Tuning an antibody against a zinc/iron-chelating domain protein

The target is a zinc/iron-chelating domain-containing protein from Planctomycetota, possibly one domain of a larger chain. Its site is mostly loops, including Glu97 to Ser99, Thr126 to Asp128 and the C-terminal His143, with a strand contributing His90 and helices contributing Arg70, Glu122 and Leu123.

Target sequence: MTRVLATQLLSPHLAPGRECGSCTACCSVLAIVELQKPQRRACDHLCRSGCGIYAARPASCREFHCLWLRGALDADESLRPDRLGVMFDHFVMAGSEESHLIAFELWPDAFDAPLVQSLLTELTQTRDVHLSYRDGRWSTLQH

Starting antibody Fv: VH: QVQLVESGAEVKKPGSSVKVSCKASGGTFNRLLISWVRQAPGRGLEWMGRFKPRKDTPNYAQNFPGRVTITADKSTSTVYMELRSLTSDDTAVYYCARINGDFGFDVWGQGTMVTVSS VL: AIRMTQSPSTLSASVGDRVTITCRASQTIGFFLAWYQQKPGKAPKLLIYDASILRSGVPSRFSGSGSGTEFTLTISSLQPDDFATYYCQQILRFSSFTFGQGTRLEIK

Predicted complex (target, then binder):
């Protein structure tokens, strides 16, 4: 299966009242070309208070908003990636016109949590959700 | 590209049933999600239900209790919507449409006019 | 179920006008909103998905914005082909896929 983890159709919009706060999940998970950071390696600019270069972030970081920040999930902070253990994002598979989501596991067994299982079931009703495990495995929940 | 073609117009009497077909082509049938949406003359769009061919399961809108049945025939890549106990209020155009997750209903059939009159 | 409320119900405008149509959800739907255009006798046509992303082939004079519960569709310079009825739709909750009541855009 050919997969494209980055999407050209990402919404740039941040939902009103949403902010990262202390969440740095994307800093650990995403590849950042401008910083030569590979996927799933903690960014060199991470510090105890978040991103040490937040105001001067590369375009890739500035343009990225996870599904929680974009308001696709309820405002409850328990759904913020650093509290949930999972970060959701859109992506488009090469050669497919179909809508897809990806879920990034942030800590061991995060997908097993009842709240996460409920979210996965709901999201999978109308699109495939791809599970990216911390250890490099992946699988697909088909809709 | 997925295409949806519906069956032809129907004239029905009150109390009878109608079964509209929606034939899909240009994709993999088991990957589709198909909704039925109707529109009475001069009125808005009303979602009726959807069908998942892969799981052979329907889900129905609450405003048609016990009156709608959605089924499929995988061998012909066709989804059917049957509406029972027709009244004149059921006169409408009936559309099938593909549900494509975050992309919405991105492919529509041409619509089937169903006229219920005595 | 999530109720979708559009305003106005009817809008009269002239070619060249900037037009704005509003859609409100009864509870947050994030960015999971689509806009459709429908002309008489035709099936609805998807214009915008994910609240703000134009479908391929949709003219750039169309734009969408908003998130959460408040959304807008804007036509920056109205053309004759744009006189139609417009519907918003929530696409978050798979069990109800509710549409707004529609906004009919007419020639002034």
């Amino acid at each position: 299966m050919t997969r494209v983890l980055a999407t050209q159709l990402l919404s740039p919009h941040l939902a009103p009242g949403r902010e990262c706060g202390s969440c740095t999940a994307c800093c650990s998970v995403l590849a950042i070309v401008e910083l030569q950071k590979p996927q799933r390696r903690a960014c060199d600019h991470l510090c105890r208070s978040g991103c040490g270069i937040y105001a001067a972030r590369p375009a890739s970081c500035r343009e990225f908003h996870c599904l929680w920040l974009r308001g696709a999930l309820d405002a409850d902070e328990s759904l913020r990636p650093d509290r949930l253990g999972v970060m959701f994002d859109h992506f488009v598979m090469a050669g497919s016109e179909e809508s897809h989501l990806i879920a990034f596991e942030l800590w061991p067994d995060a997908f097993d949590a009842p709240l996460v299982q409920s979210l996965l079931t709901e999201l999978t009703q109308t699109r495939d959700v791809h599970l990216s495990y911390r250890d490099g495995r992946w699988s697909t929940l088909q809709h | 590209q997925v295409q949806l073609v519906e069956s032809g117009a129907e004239v029905k009497k009150p109390g009878s049933s109608v079964k509209v077909s929606c034939k899909a082509s240009g994709g993999t049938f088991n990957r589709l999600l198909i909704s039925w949406v109707r529109q009475a003359p001069g009125r808005g769009l009303e979602w009726m239900g959807r069908f998942k061919p892969r799981k052979d399961t329907p889900n129905y809108a609450q405003n048609f209790p016990g009156r709608v049945t959605i089924t499929a025939d995988k061998s012909t890549s066709t989804v059917y919507m049957e509406l029972r106990s027709l009244t004149s209020d059921d006169t409408a155009v009936y559309y099938c449409a593909r549900i494509n997750g975050d992309f919405g209903f991105d492919v529509w059939g041409q619509g089937t006019m169903v006229t219920v009159s005595s | 179920a999530i109720r979708m409320t559009q305003s106005p119900s009817t809008l009269s405008a002239s070619v060249g006008d900037r037009v704005t149509i509003t859609c409100r959800a009864s509870q947050t739907i994030g960015f999971f909103l689509a806009w459709y255009q429908q002309k008489p006798g035709k099936a609805p046509k998807l214009l915008i998905y994910d609240a703000s992303i134009l479908r391929s082939g949709v003219p750039s004079r169309f734009s969408g914005s908003g998130s959460g519960t408040e959304f807008t569709l804007t036509i920056s310079s109205l053309q004759p082909d744009d006189f139609a009825t417009y519907y918003c739709q929530q696409i978050l909750r798979f069990s109800s896929f509710t549409f707004g009541q529609g906004t009919r855009l007419e020639i002034k």

Antibody residues carry H: for the heavy chain or L: for the light, and unprefixed residues are the target's. Numbering is sequential along each chain. All structures and binding outcomes here are computed, not measured. Each trial tests a mutation on the current lead, initially the starting design.

Were the binder to take on L:R93L in CDR-L3, predicted binding would stay about the same. L:Arg93 forms a salt bridge with Glu122, while leucine rests against Glu122 and Leu123, and H:Arg54 picks up a hydrogen bond to Gln142. The bridge appears replaceable, but the trade brings no advantage and is not kept.

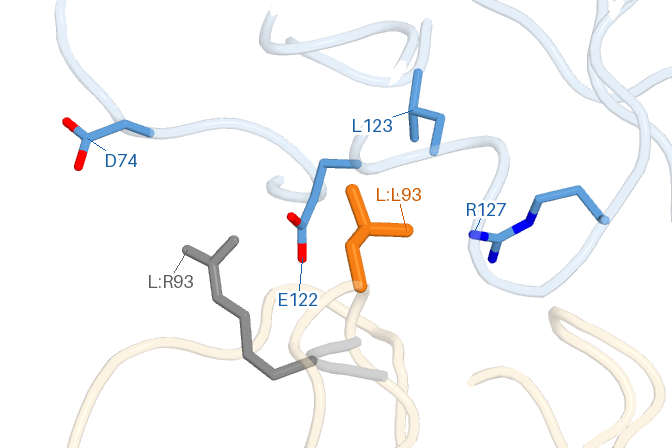
L:R93L near Glu122 and Leu123, with the old side chain gray, the new one orange and target residues blue. Each close-up shows one of several predicted models, with close polar atoms joined by dashes; the text counts only contacts that most of the models share.

With H:F103S in CDR-H3, the modelled association deteriorates sharply. H:Phe103 lies along Glu97, Glu98 and Ser99, and with serine there is no reliable placement for the antibody. A small polar group probably cannot replace the ring's broad surface.

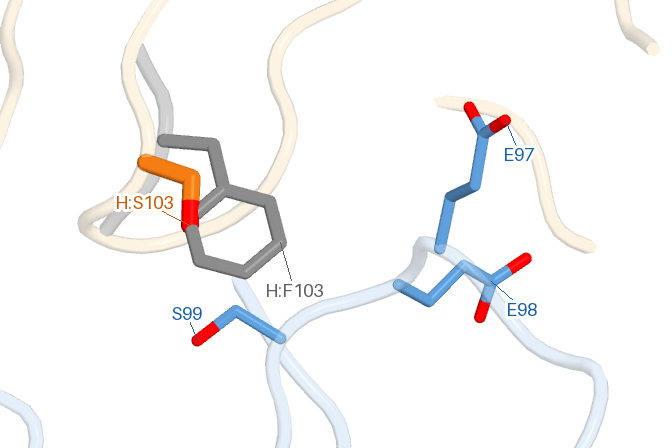
H:F103S beside Glu97, Glu98 and Ser99.

The predicted outcome for L:F31K in CDR-L1, against the current lead, is a wash. L:Phe31 contacts His13 and Arg70. Lysine leaves His13, lies against Arg70 and Gly71, and makes a backbone-to-backbone hydrogen bond with Gly71. The ring seems dispensable, though a positive charge near Arg70 may offset the new bond. The lead is unchanged.

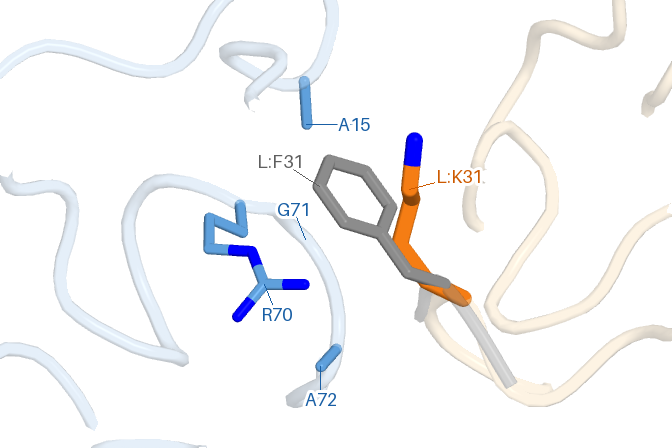
L:F31K near Arg70, Gly71 and Ala72, with the old binder overlaid on the new pose.

Were the binder to adopt H:R31T in CDR-H1, the expected result would be a large loss of binding. H:Arg31 forms salt bridges with Glu98 and Asp128, and its backbone hydrogen-bonds to His143. Threonine has neither the charge nor the reach for those acids, which may be why no dependable complex emerges.

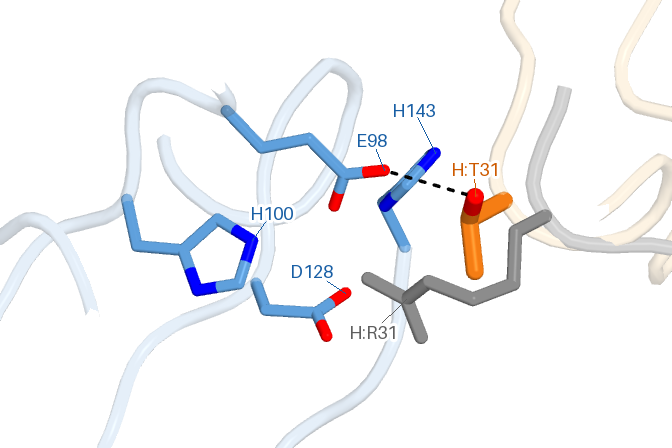
H:R31T among Glu98, Asp128 and His143.

With H:N100R in CDR-H3, predicted binding falls steeply. H:Asn100 hydrogen-bonds to the backbone of Glu97 and Ser99 while touching Glu98. Arginine might seem a natural partner for this acidic loop, yet it leaves the docking uncertain. The position probably calls for a short polar group that fits the backbone.

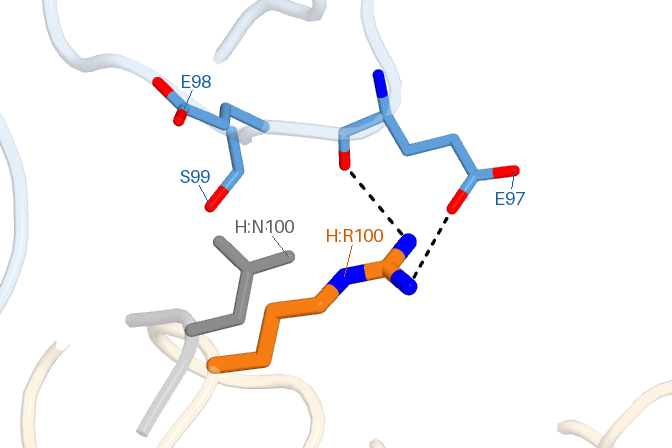
H:N100R beside Glu97, Glu98 and Ser99.

For H:R31W, the computed outcome is a heavy loss. Tryptophan is large but cannot reproduce the salt bridges to Glu98 and Asp128, and the antibody finds no convincing position. Bulk is apparently no substitute for charge.

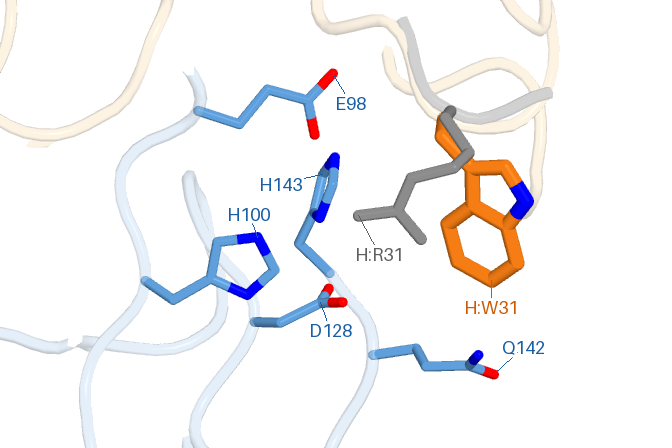
H:R31W among Glu98, Asp128 and His143.

Were the binder to carry L:F32Y in CDR-L1, predicted binding would be essentially unchanged. Both rings sit against Ala72, and the added hydroxyl finds no partner on the target. Phenylalanine stays.

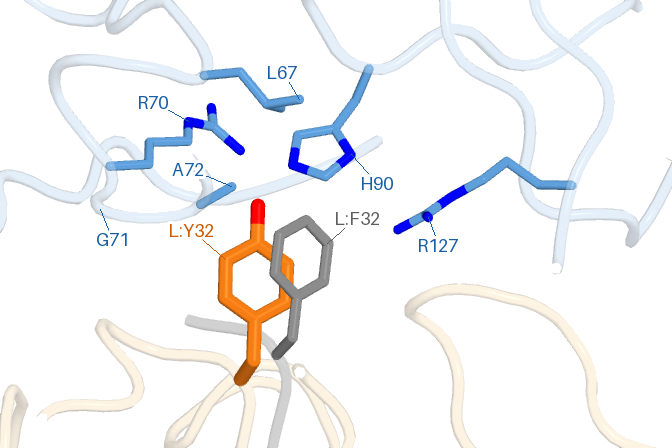
L:F32Y near Gly71, Ala72 and Arg127.

With L:F31N, the modelled association seems to improve. Asparagine gives up the ring's contact with His13, hydrogen-bonds to the backbone of Arg70 and nestles against Gly71 and Ala72. It also makes the main-chain bond to Gly71, and H:Arg31 settles against Glu98. Lysine produced both of those last changes without a gain, so the advantage plausibly comes from a compact, neutral amide fitting the target's backbone. This design becomes the current lead.

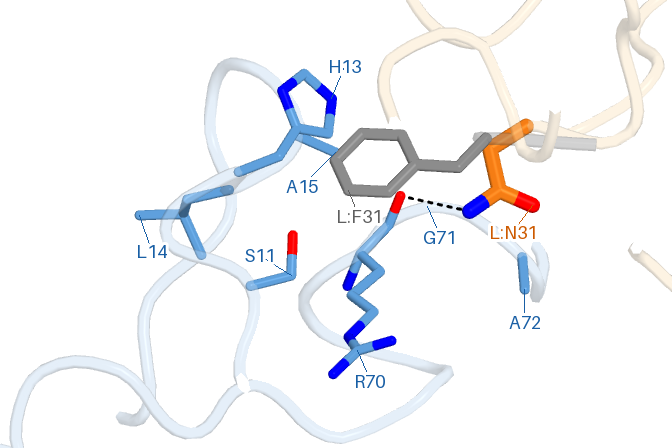
L:F31N beside His13, Arg70, Gly71 and Ala72.

The predicted outcome for H:R31Y, compared with that lead, is a large loss. Tyrosine keeps the backbone bond to His143 but forfeits the salt bridges and the packing against Glu98, while H:Arg54 loses its bond to the Gln142 backbone. Like threonine and tryptophan, it points to a need for positive charge here.

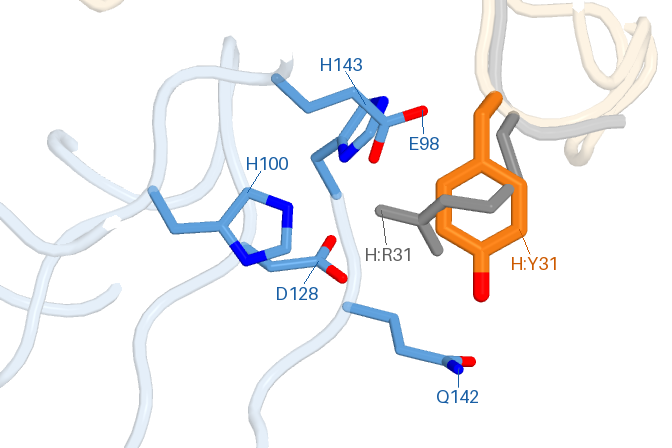
H:R31Y among Glu98, Asp128, Gln142 and His143.

Were the binder to take on H:I99S in CDR-H3, its computed binding would drop severely. H:Ile99 presses against Thr126, and the serine variant has no trustworthy docked arrangement. The branched hydrophobic side chain may both cover Thr126 and brace its own loop.

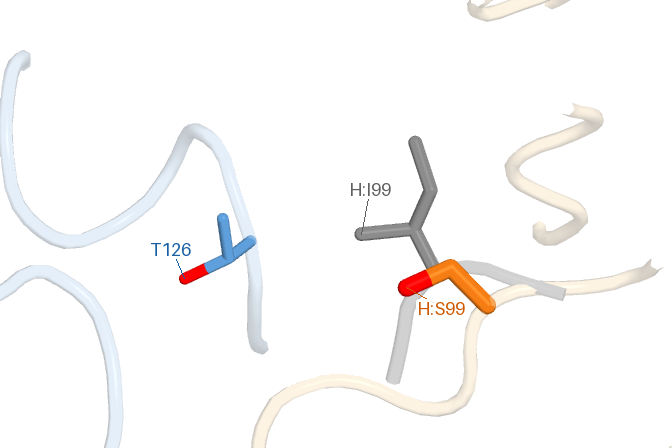
H:I99S next to Thr126.

With H:L33H in CDR-H1, the predicted association weakens greatly. H:Leu33 touches Thr126 and His143, whereas histidine leaves the complex poorly defined. A flat, polar ring is probably a poor match for the space leucine fills.

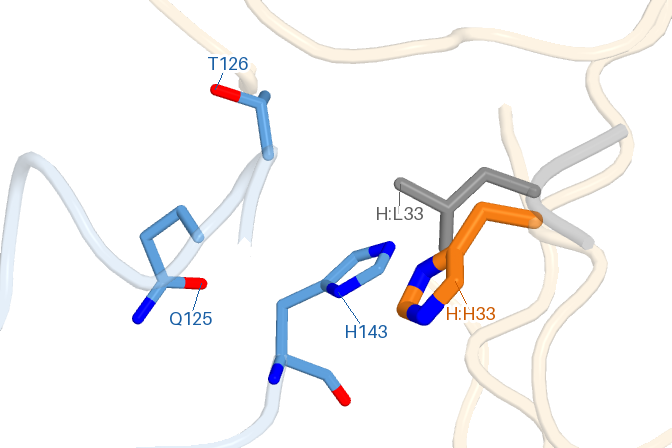
H:L33H near Gln125, Thr126 and His143.

For H:G101S in CDR-H3, the modelled outcome is a major loss. H:Gly101 makes a main-chain hydrogen bond with the Thr126 backbone, and serine yields no credible binding mode. Even a small side chain may crowd this close approach or disfavor a bend that glycine allows.

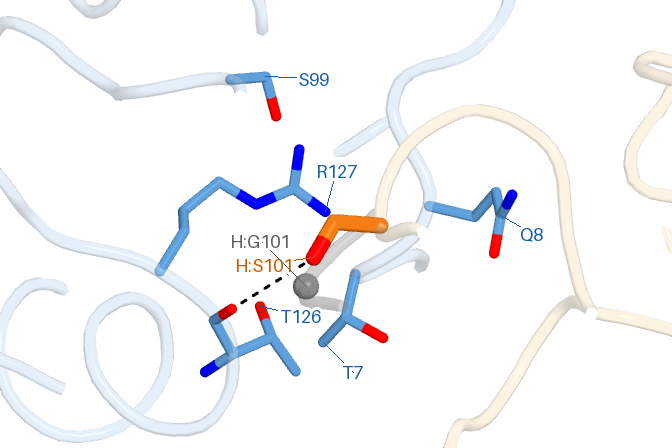
H:G101S near Ser99, Thr126 and Arg127.

Were the binder to adopt H:F103G, the expected result would be a loss of binding. In the current lead the ring touches Ser99, while glycine makes no lasting contact. H:Asp102 also loses its packing against His90 and its backbone bond to Ser99, and L:Asp50 loses a hydrogen bond to His90. Together with the serine result, this suggests that the ring supports the contacts around it.

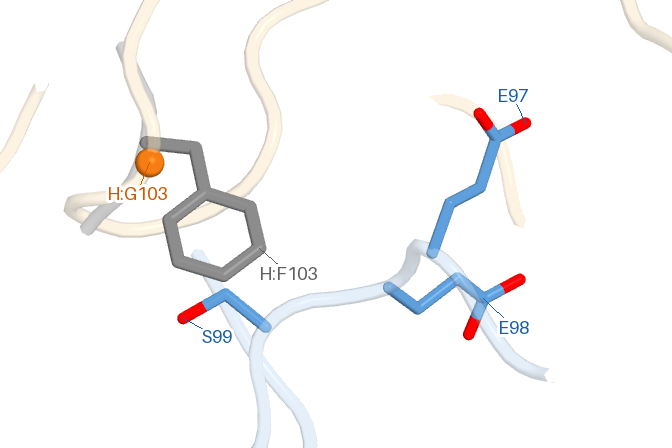
H:F103G beside Glu97, Glu98 and Ser99.

With L:I53Y in CDR-L2, predicted binding improves. L:Ile53 only grazes Ser11 and Arg70, but tyrosine lies against His13 and Arg70 and hydrogen-bonds to the latter. L:Ser52 regains a hydrogen bond to His13 and H:Phe103 meets His90, although H:Asp102 and L:Asp50 lose their hydrogen bonds to His90. A longer ring with a polar tip seems to suit these flat, polar side chains. The mutation joins L:F31N in the current lead.

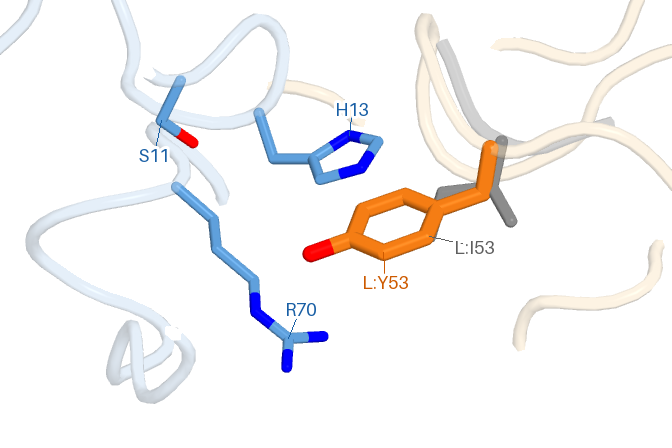
L:I53Y near Ser11, His13 and Arg70.

The computed outcome for H:N100R, now tried on this lead, is again a large loss. Asparagine still bonds to the backbone of Glu97 and Ser99, and arginine again leaves the pose unresolved. The light-chain gains do not appear to compensate.

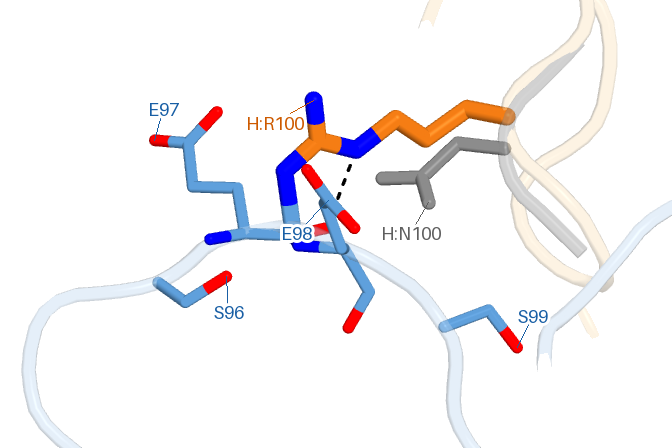
H:N100R beside the loop from Ser96 to Ser99.

Were the binder to carry L:F32W, the result would be an improvement in predicted binding. Phenylalanine touches only Ala72. Tryptophan keeps that contact, reaches Leu123 and Arg127, and hydrogen-bonds to the Ala72 backbone. Its wider ring and NH donor probably supply what tyrosine could not. The salt bridge from L:Arg93 to Glu122 disappears, consistent with its seeming expendable earlier. The mutation is kept.

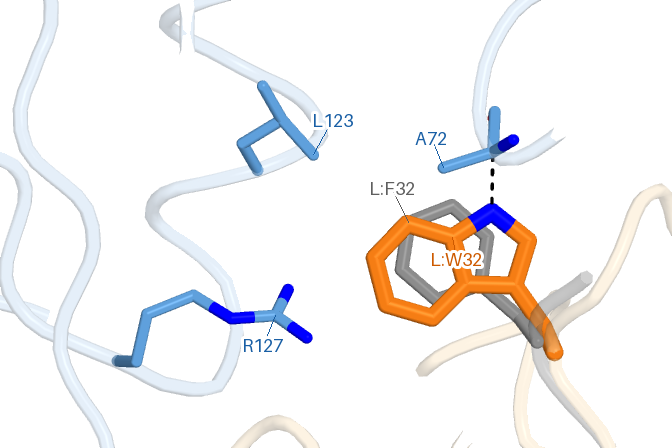
L:F32W among Ala72, Leu123 and Arg127.

The best design is therefore L:F31N + L:I53Y + L:F32W. It is predicted to bind far better than the start, with a confidently modelled interface.

Final sequence: VH: QVQLVESGAEVKKPGSSVKVSCKASGGTFNRLLISWVRQAPGRGLEWMGRFKPRKDTPNYAQNFPGRVTITADKSTSTVYMELRSLTSDDTAVYYCARINGDFGFDVWGQGTMVTVSS VL: AIRMTQSPSTLSASVGDRVTITCRASQTIGNWLAWYQQKPGKAPKLLIYDASYLRSGVPSRFSGSGSGTEFTLTISSLQPDDFATYYCQQILRFSSFTFGQGTRLEIK

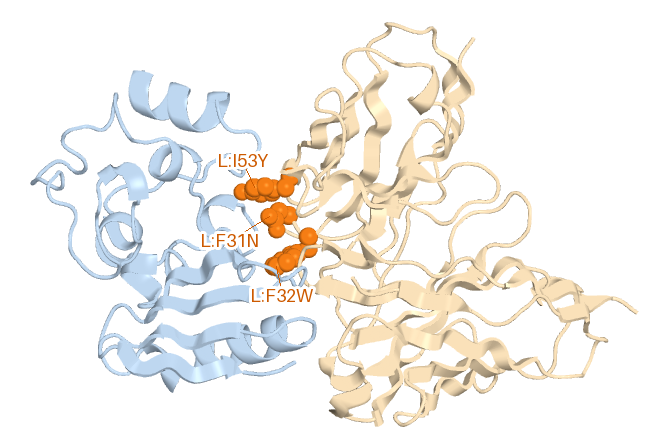
The final complex, with the target pale blue, the binder pale orange and the mutated side chains as orange spheres.

The predictions favor preserving the heavy-chain core. That means a long positive side chain at H:31 for Glu98 and Asp128, aliphatic residues at H:33 and H:99 against Thr126, a short amide at H:100 for the backbone of Glu97 and Ser99, glycine at H:101, and a ring at H:103 near His90, Val92 and Ser99. H:Asp102 pairs with Arg127 and H:Arg98 with Glu97, though neither was varied.

In the light chain, they favor a small neutral amide at L:31 beside Gly71, tryptophan at L:32 spanning Ala72, Leu123 and Arg127, and tyrosine at L:53 against His13 and Arg70. The salt bridge at L:93 looks optional. They argue against neutralizing H:31, putting a polar ring at H:33, shrinking H:99 or H:103, giving H:101 a side chain, or placing arginine at H:100 simply because acids lie nearby.